# A helical minibinder against a Sphingobium DUF6285 protein

The starting design is a 64-residue minibinder that lays three helices against a largely helical site on a DUF6285 domain-containing protein from Sphingobium. All structures and binding outcomes here are computer predictions, not measurements.

Target: MQDEPGASELLDAVARFLRDDLGRLGQGETRFHALVTANAVDLARREIDLAPGFDEAERQRLSVLLGEDGDCRTLNALLCARLRSGALTADDPLVGEHLWLTTMEKLAVDQPHYSANLRARKMVRPTRFTDSHLRAADEKGGATNARKTKHESSH

Starting design: MDFSDFSTEEKKFLVYLFLLGIIPNSEDEITLIQAIINNEELLEEYFELFVDFMKDYYEELEEQ

A model of the two together, with the target as the first chain:
Amino acid sequence: MQDEPGASELLDAVARFLRDDLGRLGQGETRFHALVTANAVDLARREIDLAPGFDEAERQRLSVLLGEDGDCRTLNALLCARLRSGALTADDPLVGEHLWLTTMEKLAVDQPHYSANLRARKMVRPTRFTDSHLRAADEKGGATNARKTKHESSH
Amino acid sequence: MDFSDFSTEEKKFLVYLFLLGIIPNSEDEITLIQAIINNEELLEEYFELFVDFMKDYYEELEEQ
Repeated sequence: MQDEPGASELLDAVARFLRDDLGRLGQGETRFHALVTANAVDLARREIDLAPGFDEAERQRLSVLLGEDGDCRTLNALLCARLRSGALTADDPLVGEHLWLTTMEKLAVDQPHYSANLRARKMVRPTRFTDSHLRAADEKGGATNARKTKHESSH
Repeated sequence: MDFSDFSTEEKKFLVYLFLLGIIPNSEDEITLIQAIINNEELLEEYFELFVDFMKDYYEELEEQ
């Protein structure tokens, strides 16, 4: 009986092949396409790895914020309906904190290097919601560490 | 690039485009982005995030 790797492990192996074998040996357009494809495969891998934890964290925040129970799809639809009607506004601190964390979760998937840099520089908005899943994502996603010299930027 | 010269409407446009690049396509996601850009405090916080992201992006390019 043959053990098969999980989807995440398979995608990791494919990205490494594209980057380390095909991309290293290719030139010009071929090298460019191999590296771009490897990045797309890594994005898909991060989605598979991170989505369950991010979805549960999102669901928990929405349940608290809305005072309702349900799955993420139902709760997001309710949030948006209340925002459209004015029954809830972004002046509510929990709304702003939830939206900020949702943005950080999206960045952890789409921009893992920048996301890790934000955590390393401690440039994060305090929230009453937990963010332990974001710290775990920075370690787990294979994101490189922050730049060699880190700066706390003022905006 | 001088970020201090942006008007409120320019900040809304840039934050809107920034968040469209991060958040997947859906009508509900547009509602969330509109809630952000139409709140004065959140707009400023997200504009600062956008500026920080752009500075990080340019620094990455210069190191290559």

Binder helix 1 rests Ile22 against the target's Lys106 and Leu107. Helix 2 covers the target's Leu79, Cys80, Leu83, Arg84 and Leu99, while helix 3 runs past Trp100 toward Tyr114 and Arg125. Throughout, residues numbered up to 64 are the binder's, and higher numbers are the target's. Each step is compared with the running best, initially this design.

## Helix 3 at the target's Trp100

Step 1, Y46I, is predicted to destabilize the complex severely. Tyr46, in helix 3, lies against the target's Trp100 and Thr103, hydrogen bonding to Thr103 and to the backbone of Leu99 and Trp100. Isoleucine keeps only the Trp100 contact. The shorter, branched side chain probably cannot fill the ring's space, and the change is discarded.

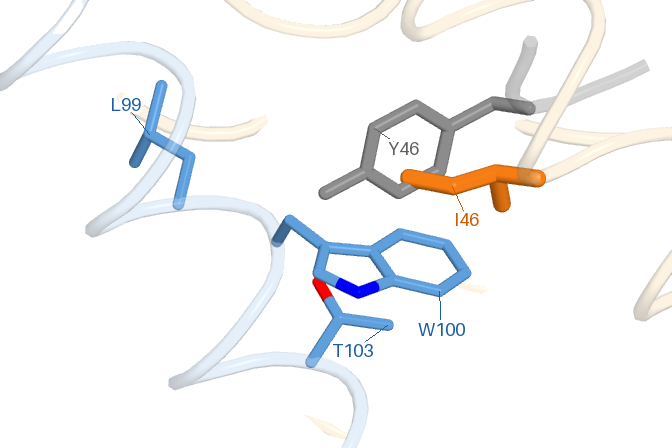
Y46I beside Leu99, Trp100 and Thr103, with the old side chain gray, the new one orange and target residues blue. These views use one predicted model apiece and draw its polar contacts as dashes; only those that persist from model to model count as bonds in the text.

## Helix 1 and the loop near the target's Asp91

In step 2, I23L+N39S is predicted to be advantageous. Ile23 in helix 1 has no lasting contact, whereas leucine reaches the target's Lys106. In the loop after helix 2, Ser39 keeps asparagine's hydrogen bond to Asp91 but leaves Ala90. Binder Glu27 also gains a salt bridge to Arg84. Either change could be responsible, and both enter the running best.

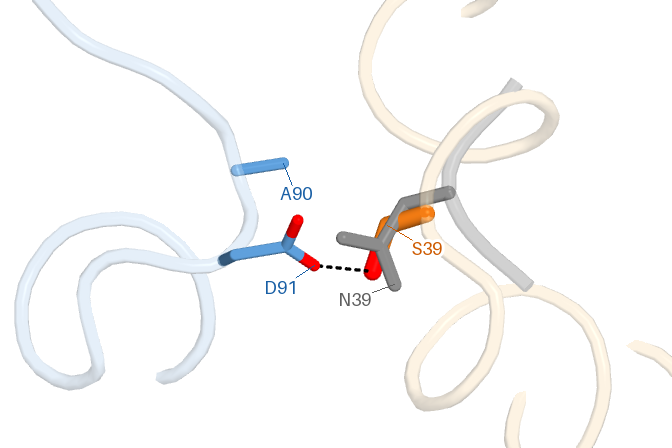
N39S beside the target's Ala90 and Asp91.

Step 3, I22V+E40K, is predicted to be tolerated, with no gain to carry forward. The smaller Val22 retains the target's Leu107 but loses Lys106, and the Glu27 salt bridge disappears. Position 40, at the start of helix 3, only grazes Asp91 with either charge, which may be why reversing it matters little.

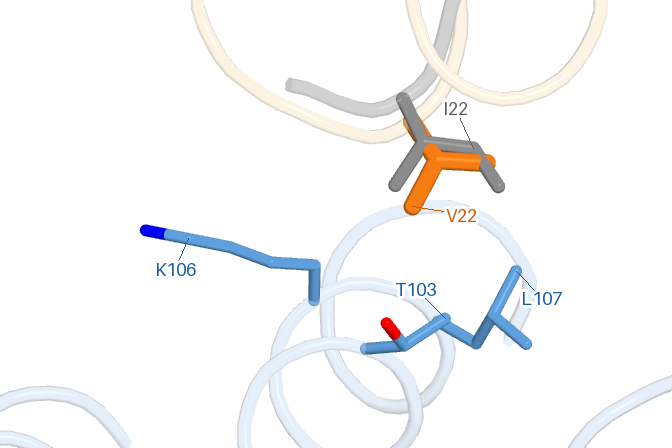
I22V with the target's Thr103, Lys106 and Leu107.

For L42E+L61A, step 4, the prediction is again neutral, and neither change is kept. Early in helix 3, Leu42 touches the target's Ala90 and Gly96. Glutamate gives up Gly96 and pairs with Arg125, while binder Glu45 loses its own bridge to that arginine, so one acid seems to replace another. Position 61 stays clear of the target.

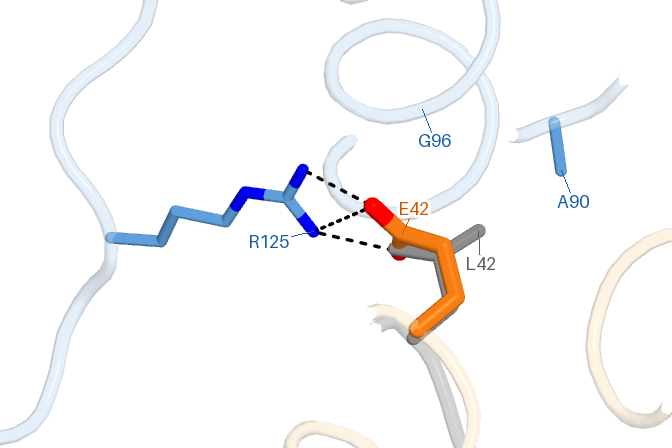
L42E among the target's Ala90, Gly96 and Arg125.

## Helix 3 from the target's Trp100 to Tyr114

Step 5 combines L49I+F53H+L61P and is predicted to be highly damaging. Midway along helix 3, Leu49 nestles among the target's Trp100, Met104, Tyr114 and Leu118. Isoleucine loses Met104 and Leu118 and holds Tyr114 only by a backbone hydrogen bond. His53 stays against Tyr114 and hydrogen bonds to Gln111, which phenylalanine simply touched. Pro61 makes no contact but could disrupt the helix. The blame cannot be divided, and all are dropped.

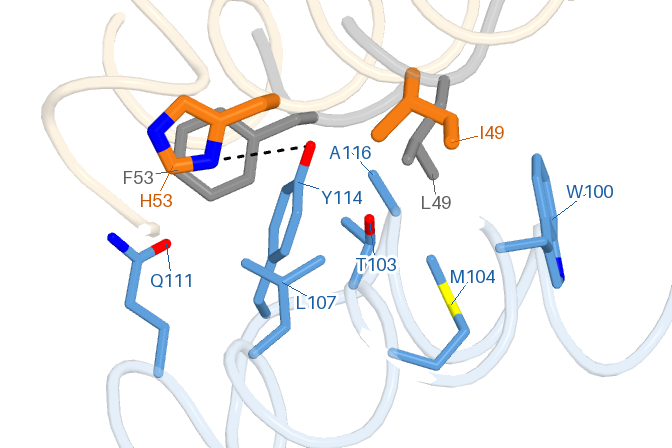
L49I+F53H near the target's Trp100, Met104, Gln111 and Tyr114.

Y46F+D56Y+Y57K, in step 6, is predicted to stabilize the complex and becomes the running best. Phe46 still covers the target's Trp100 and Thr103 without tyrosine's hydrogen bonds, suggesting that the ring matters more than the hydroxyl. Farther along helix 3, Tyr56 lies against Tyr114 and Asn117, where aspartate touched only Tyr114. Lys57 hydrogen bonds to Gln111 from a previously unengaged position. No single change can claim the gain.

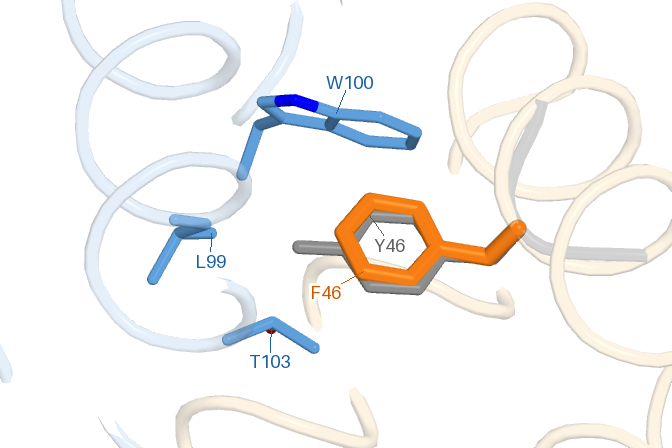
Y46F beside the target's Leu99, Trp100 and Thr103.

With I36V+F46L, step 7 is predicted to destabilize the complex, and it is set aside. Val36 in helix 2 preserves isoleucine's contact with the target's Leu99, but Leu46 holds Trp100 and loses Thr103. This echoes step 1 and suggests that a flat ring spans this surface better than an aliphatic chain, though the valine may contribute.

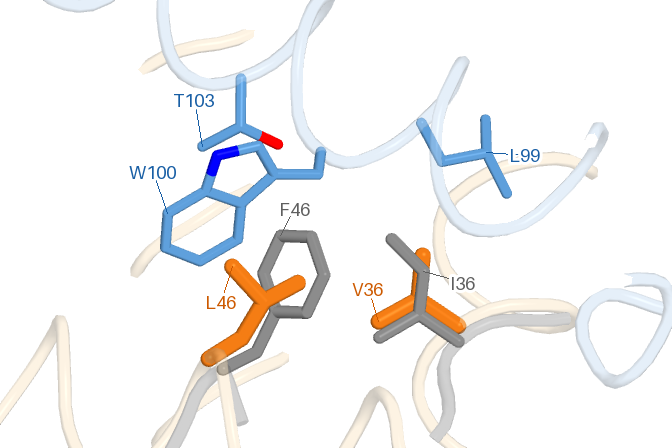
F46L+I36V with the target's Leu99, Trp100 and Thr103.

Step 8, I22M+L49E, is predicted to do heavy damage and is rejected. Met22 keeps the target's Leu107 but not Lys106. Glu49 retains all of leucine's neighbors and even hydrogen bonds to Tyr114. The likely cost is burying a carboxylate among nonpolar groups, where it gives up water and finds no countercharge.

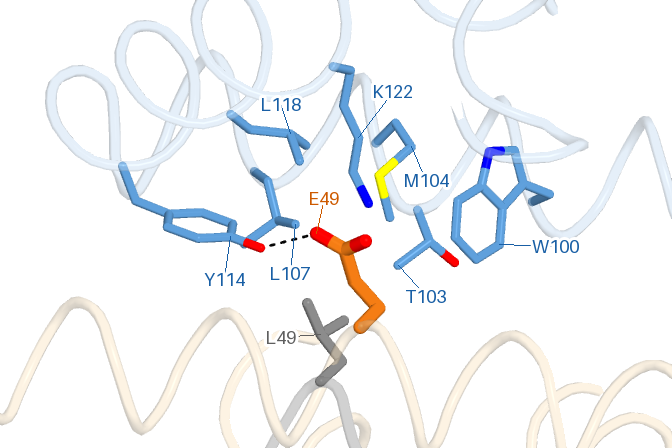
L49E among the target's Trp100, Met104, Tyr114 and Leu118.

## Helix 2 at the target's Cys80, and the contacts of helix 3

D28E+E63R, step 9, is predicted neither to stabilize nor to destabilize the complex, so the running best stands. Asp28 in helix 2 touches the target's Cys80 and forms a salt bridge with Arg84. The longer glutamate keeps Cys80 but exchanges Arg84 for Asn76, hinting that the bridge is dispensable. Position 63, near the C-terminus, engages nothing before or after.

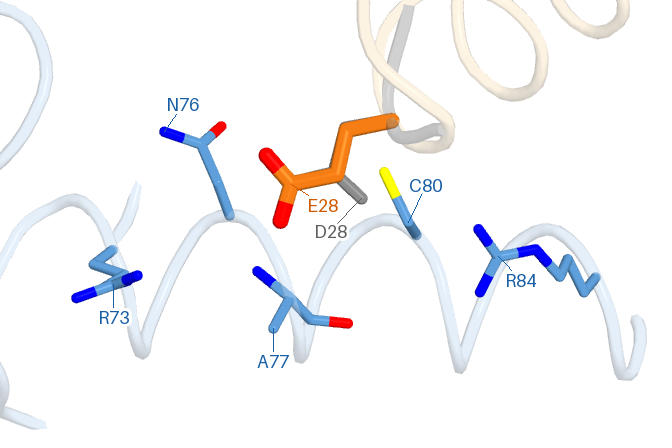
D28E near the target's Asn76, Cys80 and Arg84.

In step 10, D28G+L49V+Q64S is predicted to be tolerated, though it is not adopted. Gly28 merely brushes the target's Cys80 and Arg84, and terminal residue 64 remains free. Val49 retains Trp100 and makes a backbone hydrogen bond to Tyr114, but withdraws from Met104 and Leu118. New contacts from binder Leu23 to Thr103 and Glu41 to Arg125 might compensate, but the contacts do not clearly explain the tolerance.

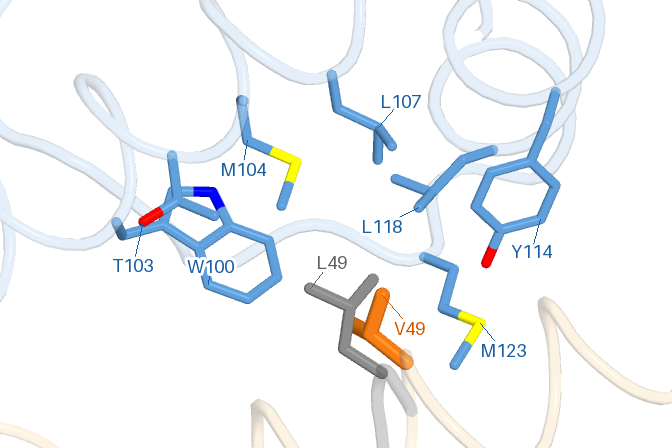
L49V with the target's Trp100, Met104, Tyr114 and Leu118.

Step 11, L42F+L49F, is predicted to destabilize the complex greatly and is discarded. Phe42 extends from leucine's contact with the target's Gly96 to Ala90 and Arg125. Phe49 keeps Trp100, Met104 and Leu118 and reaches Met123, but loses Tyr114. The added bulk may prevent helix 3 from seating well.

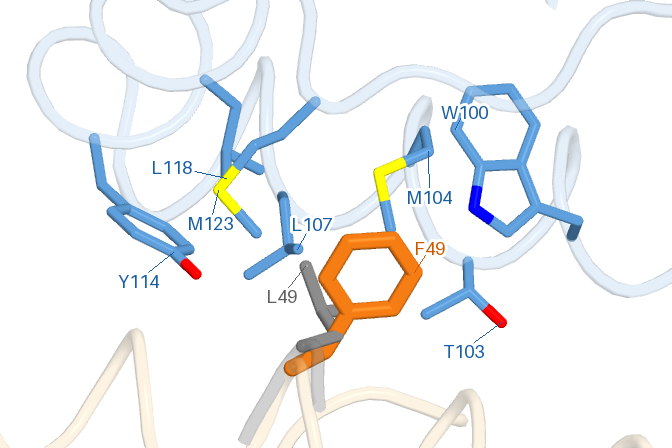
L49F among the target's Trp100, Met104, Tyr114, Leu118 and Met123.

L42A alone, step 12, is predicted to be tolerated, leaving the running best unchanged. Alanine loses the target's Gly96 and only skims Ala90 and Arg128, while binder Ser39 picks up Ala90 and Asp91. The leucine at this edge apparently contributes little that cannot be replaced.

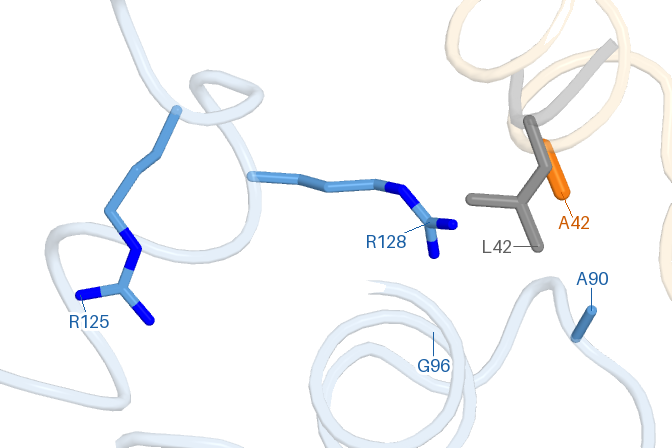
L42A near the target's Ala90, Gly96 and Arg128.

Step 13 brings I36L+E45D+L49R, which is predicted to be very damaging and goes no further. Leu36 maintains contact with the target's Leu99, and Asp45 in helix 3 maintains the salt bridge to Arg125. Arg49, however, retains only Trp100 of leucine's partners. It is the likeliest cause, since a long, charged side chain suits a nonpolar pocket poorly.

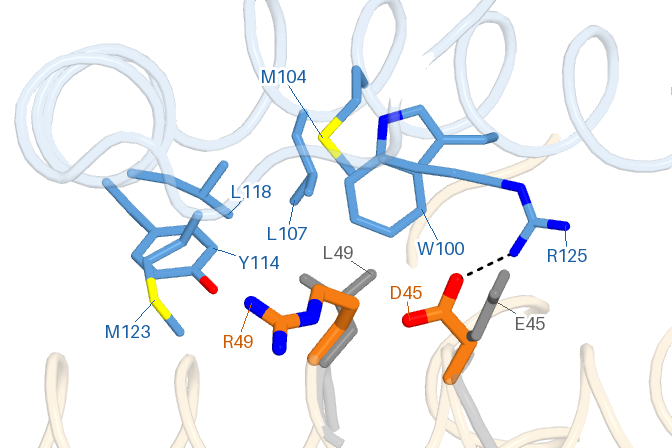
L49R+E45D with the target's Trp100, Met104, Tyr114, Leu118 and Arg125.

Tried by itself in step 14, L49F is predicted to destabilize the complex, so leucine stays. The ring touches all of leucine's partners plus the target's Leu107, and lost contacts therefore cannot explain the result. Crowding is plausible: a rigid ring can touch more residues while fitting less well. The larger loss in step 11 suggests that Phe42 adds a penalty there.

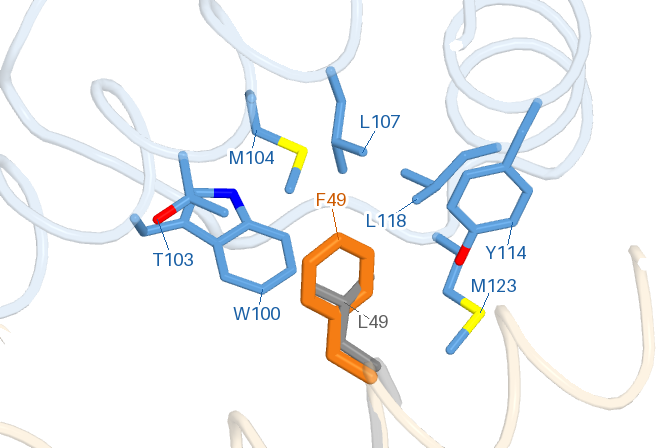
L49F beside the target's Trp100, Met104, Leu107, Tyr114 and Leu118.

For step 15, D28H, the predicted stability is essentially unchanged, and aspartate remains. Histidine lies against the target's Ala77 and Cys80 without bridging to Arg84. This single change supports the idea that the salt bridge adds little, perhaps because water competes for both charges.

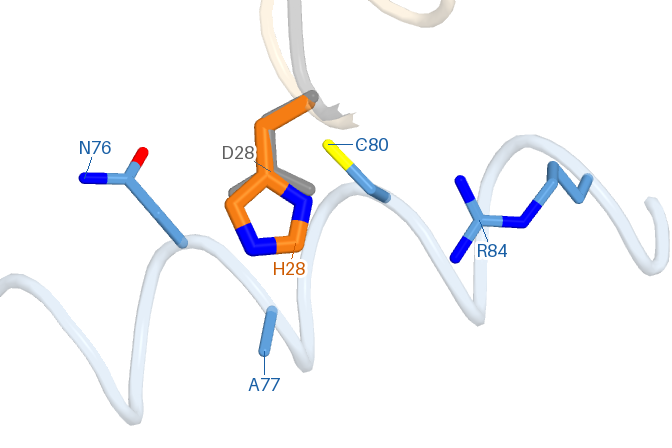
D28H near the target's Ala77, Cys80 and Arg84.

Step 16, L49V+D52V+Y56L, is predicted to destabilize the complex sharply and is dropped. Val49 holds only the target's Trp100 and Leu118, while Leu56 keeps tyrosine's partners. One helical turn beyond position 49, Asp52 hydrogen bonds to Tyr114, touches Met123 and forms a salt bridge with Arg121. Valine trades all this for a contact with Leu118. Since Val49 is tolerated in step 10, losing Asp52 is the leading suspect, although it is never tested alone.

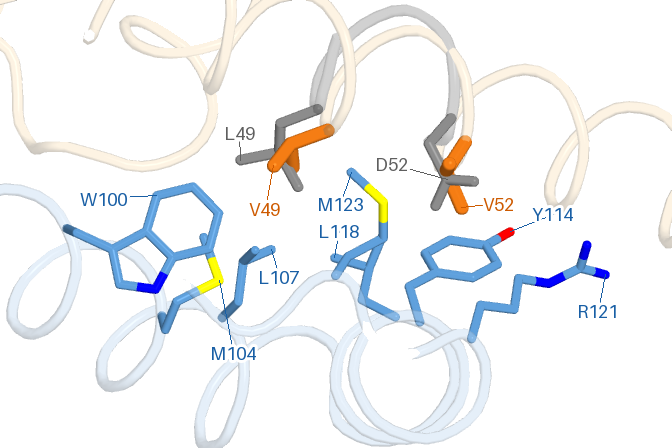
L49V+D52V with the target's Trp100, Tyr114, Leu118, Arg121 and Met123.

D28K+L49F+F53I, step 17, is also predicted to be severely damaging and is not retained. Lys28 touches the target's Asn76 and Cys80 but has no bridge to Arg84. Phe49 gains Leu107 and loses Tyr114. Ile53 abandons phenylalanine's contacts with Gln111 and Tyr114, scarcely reaching Leu107. Phe49 is unfavorable on its own, and removing the ring at 53 plausibly deepens the loss.

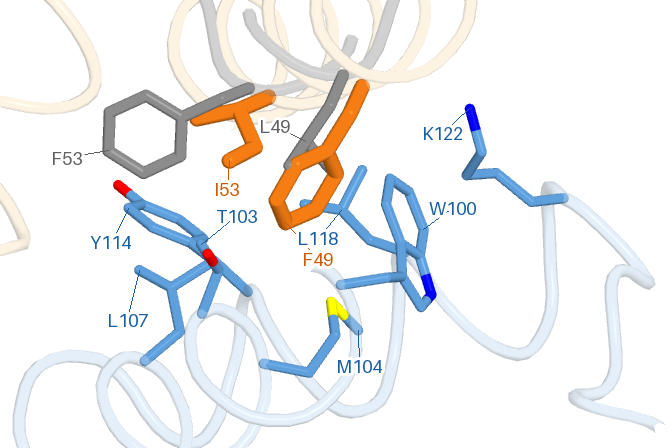
L49F+F53I near the target's Trp100, Met104, Leu107 and Tyr114.

## The loop after helix 1, and the flanks of the site

In step 18, P24G is predicted to be advantageous and joins the running best. Pro24, in the loop between helices 1 and 2, touches the target's Lys106, whereas glycine has no persistent contact. Binder Glu27, however, gains a backbone hydrogen bond with Arg84. A more flexible loop may let helix 2 settle better against the target.

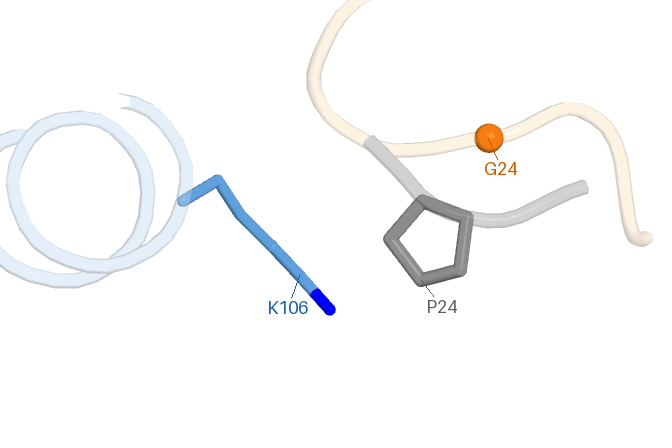
P24G beside the target's Lys106.

Step 19, I36A+E45D+Y56F, is predicted to be tolerated but offers no gain and is not kept. Ala36 all but loses the target's Leu99, while Asp45 still pairs with Arg125. Phe56 retains Tyr114 and Asn117 and adds His113, so the hydroxyl at 56 appears unnecessary. New contacts from binder Leu23 and Ser39 may offset the smaller side chain at 36.

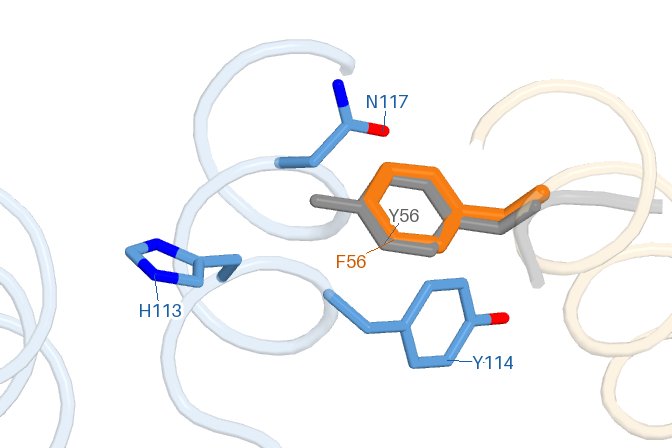
Y56F with the target's His113, Tyr114 and Asn117.

## The interface as a whole

The best design overall comes from step 18 and carries I23L+P24G+N39S+Y46F+D56Y+Y57K. It is predicted to form a far more stable complex than the starting design, and its interface is modelled with confidence.

Final design: MDFSDFSTEEKKFLVYLFLLGILGNSEDEITLIQAIINSEELLEEFFELFVDFMKYKYEELEEQ

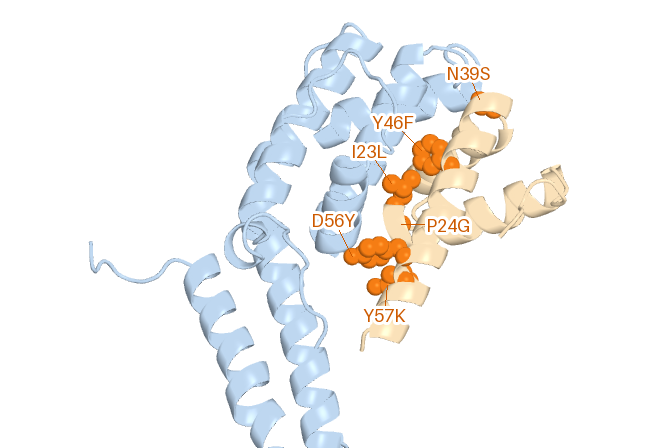
The final complex, with the target pale blue, the binder pale orange and side chains that differ from the start as orange spheres.

The predictions favor a binder anchored by helix 3. Position 46 prefers an aromatic ring across the target's Trp100 and Thr103. Position 49 does best with a medium-sized nonpolar side chain among Trp100, Met104, Tyr114 and Leu118: leucine fits, and valine passes in only one combination. On evidence from combined changes, the predictions also favor Asp52 facing Tyr114 and Arg121, Phe53 against Tyr114, a ring at 56 and Lys57 near Gln111.

Elsewhere, glycine is favored at loop position 24. Binder Thr31, Leu32 and Ala35 cover the target's surface around Cys80 and Leu83, though their importance is untested. Positions 28, 36 and 42 accept varied side chains, and either acid at 45 can pair with Arg125. The changes to avoid, by these predictions, are aliphatic replacements at 46, charge or aromatic bulk at 49, and combinations that strip away the contacts of 52 and 53 with Tyr114.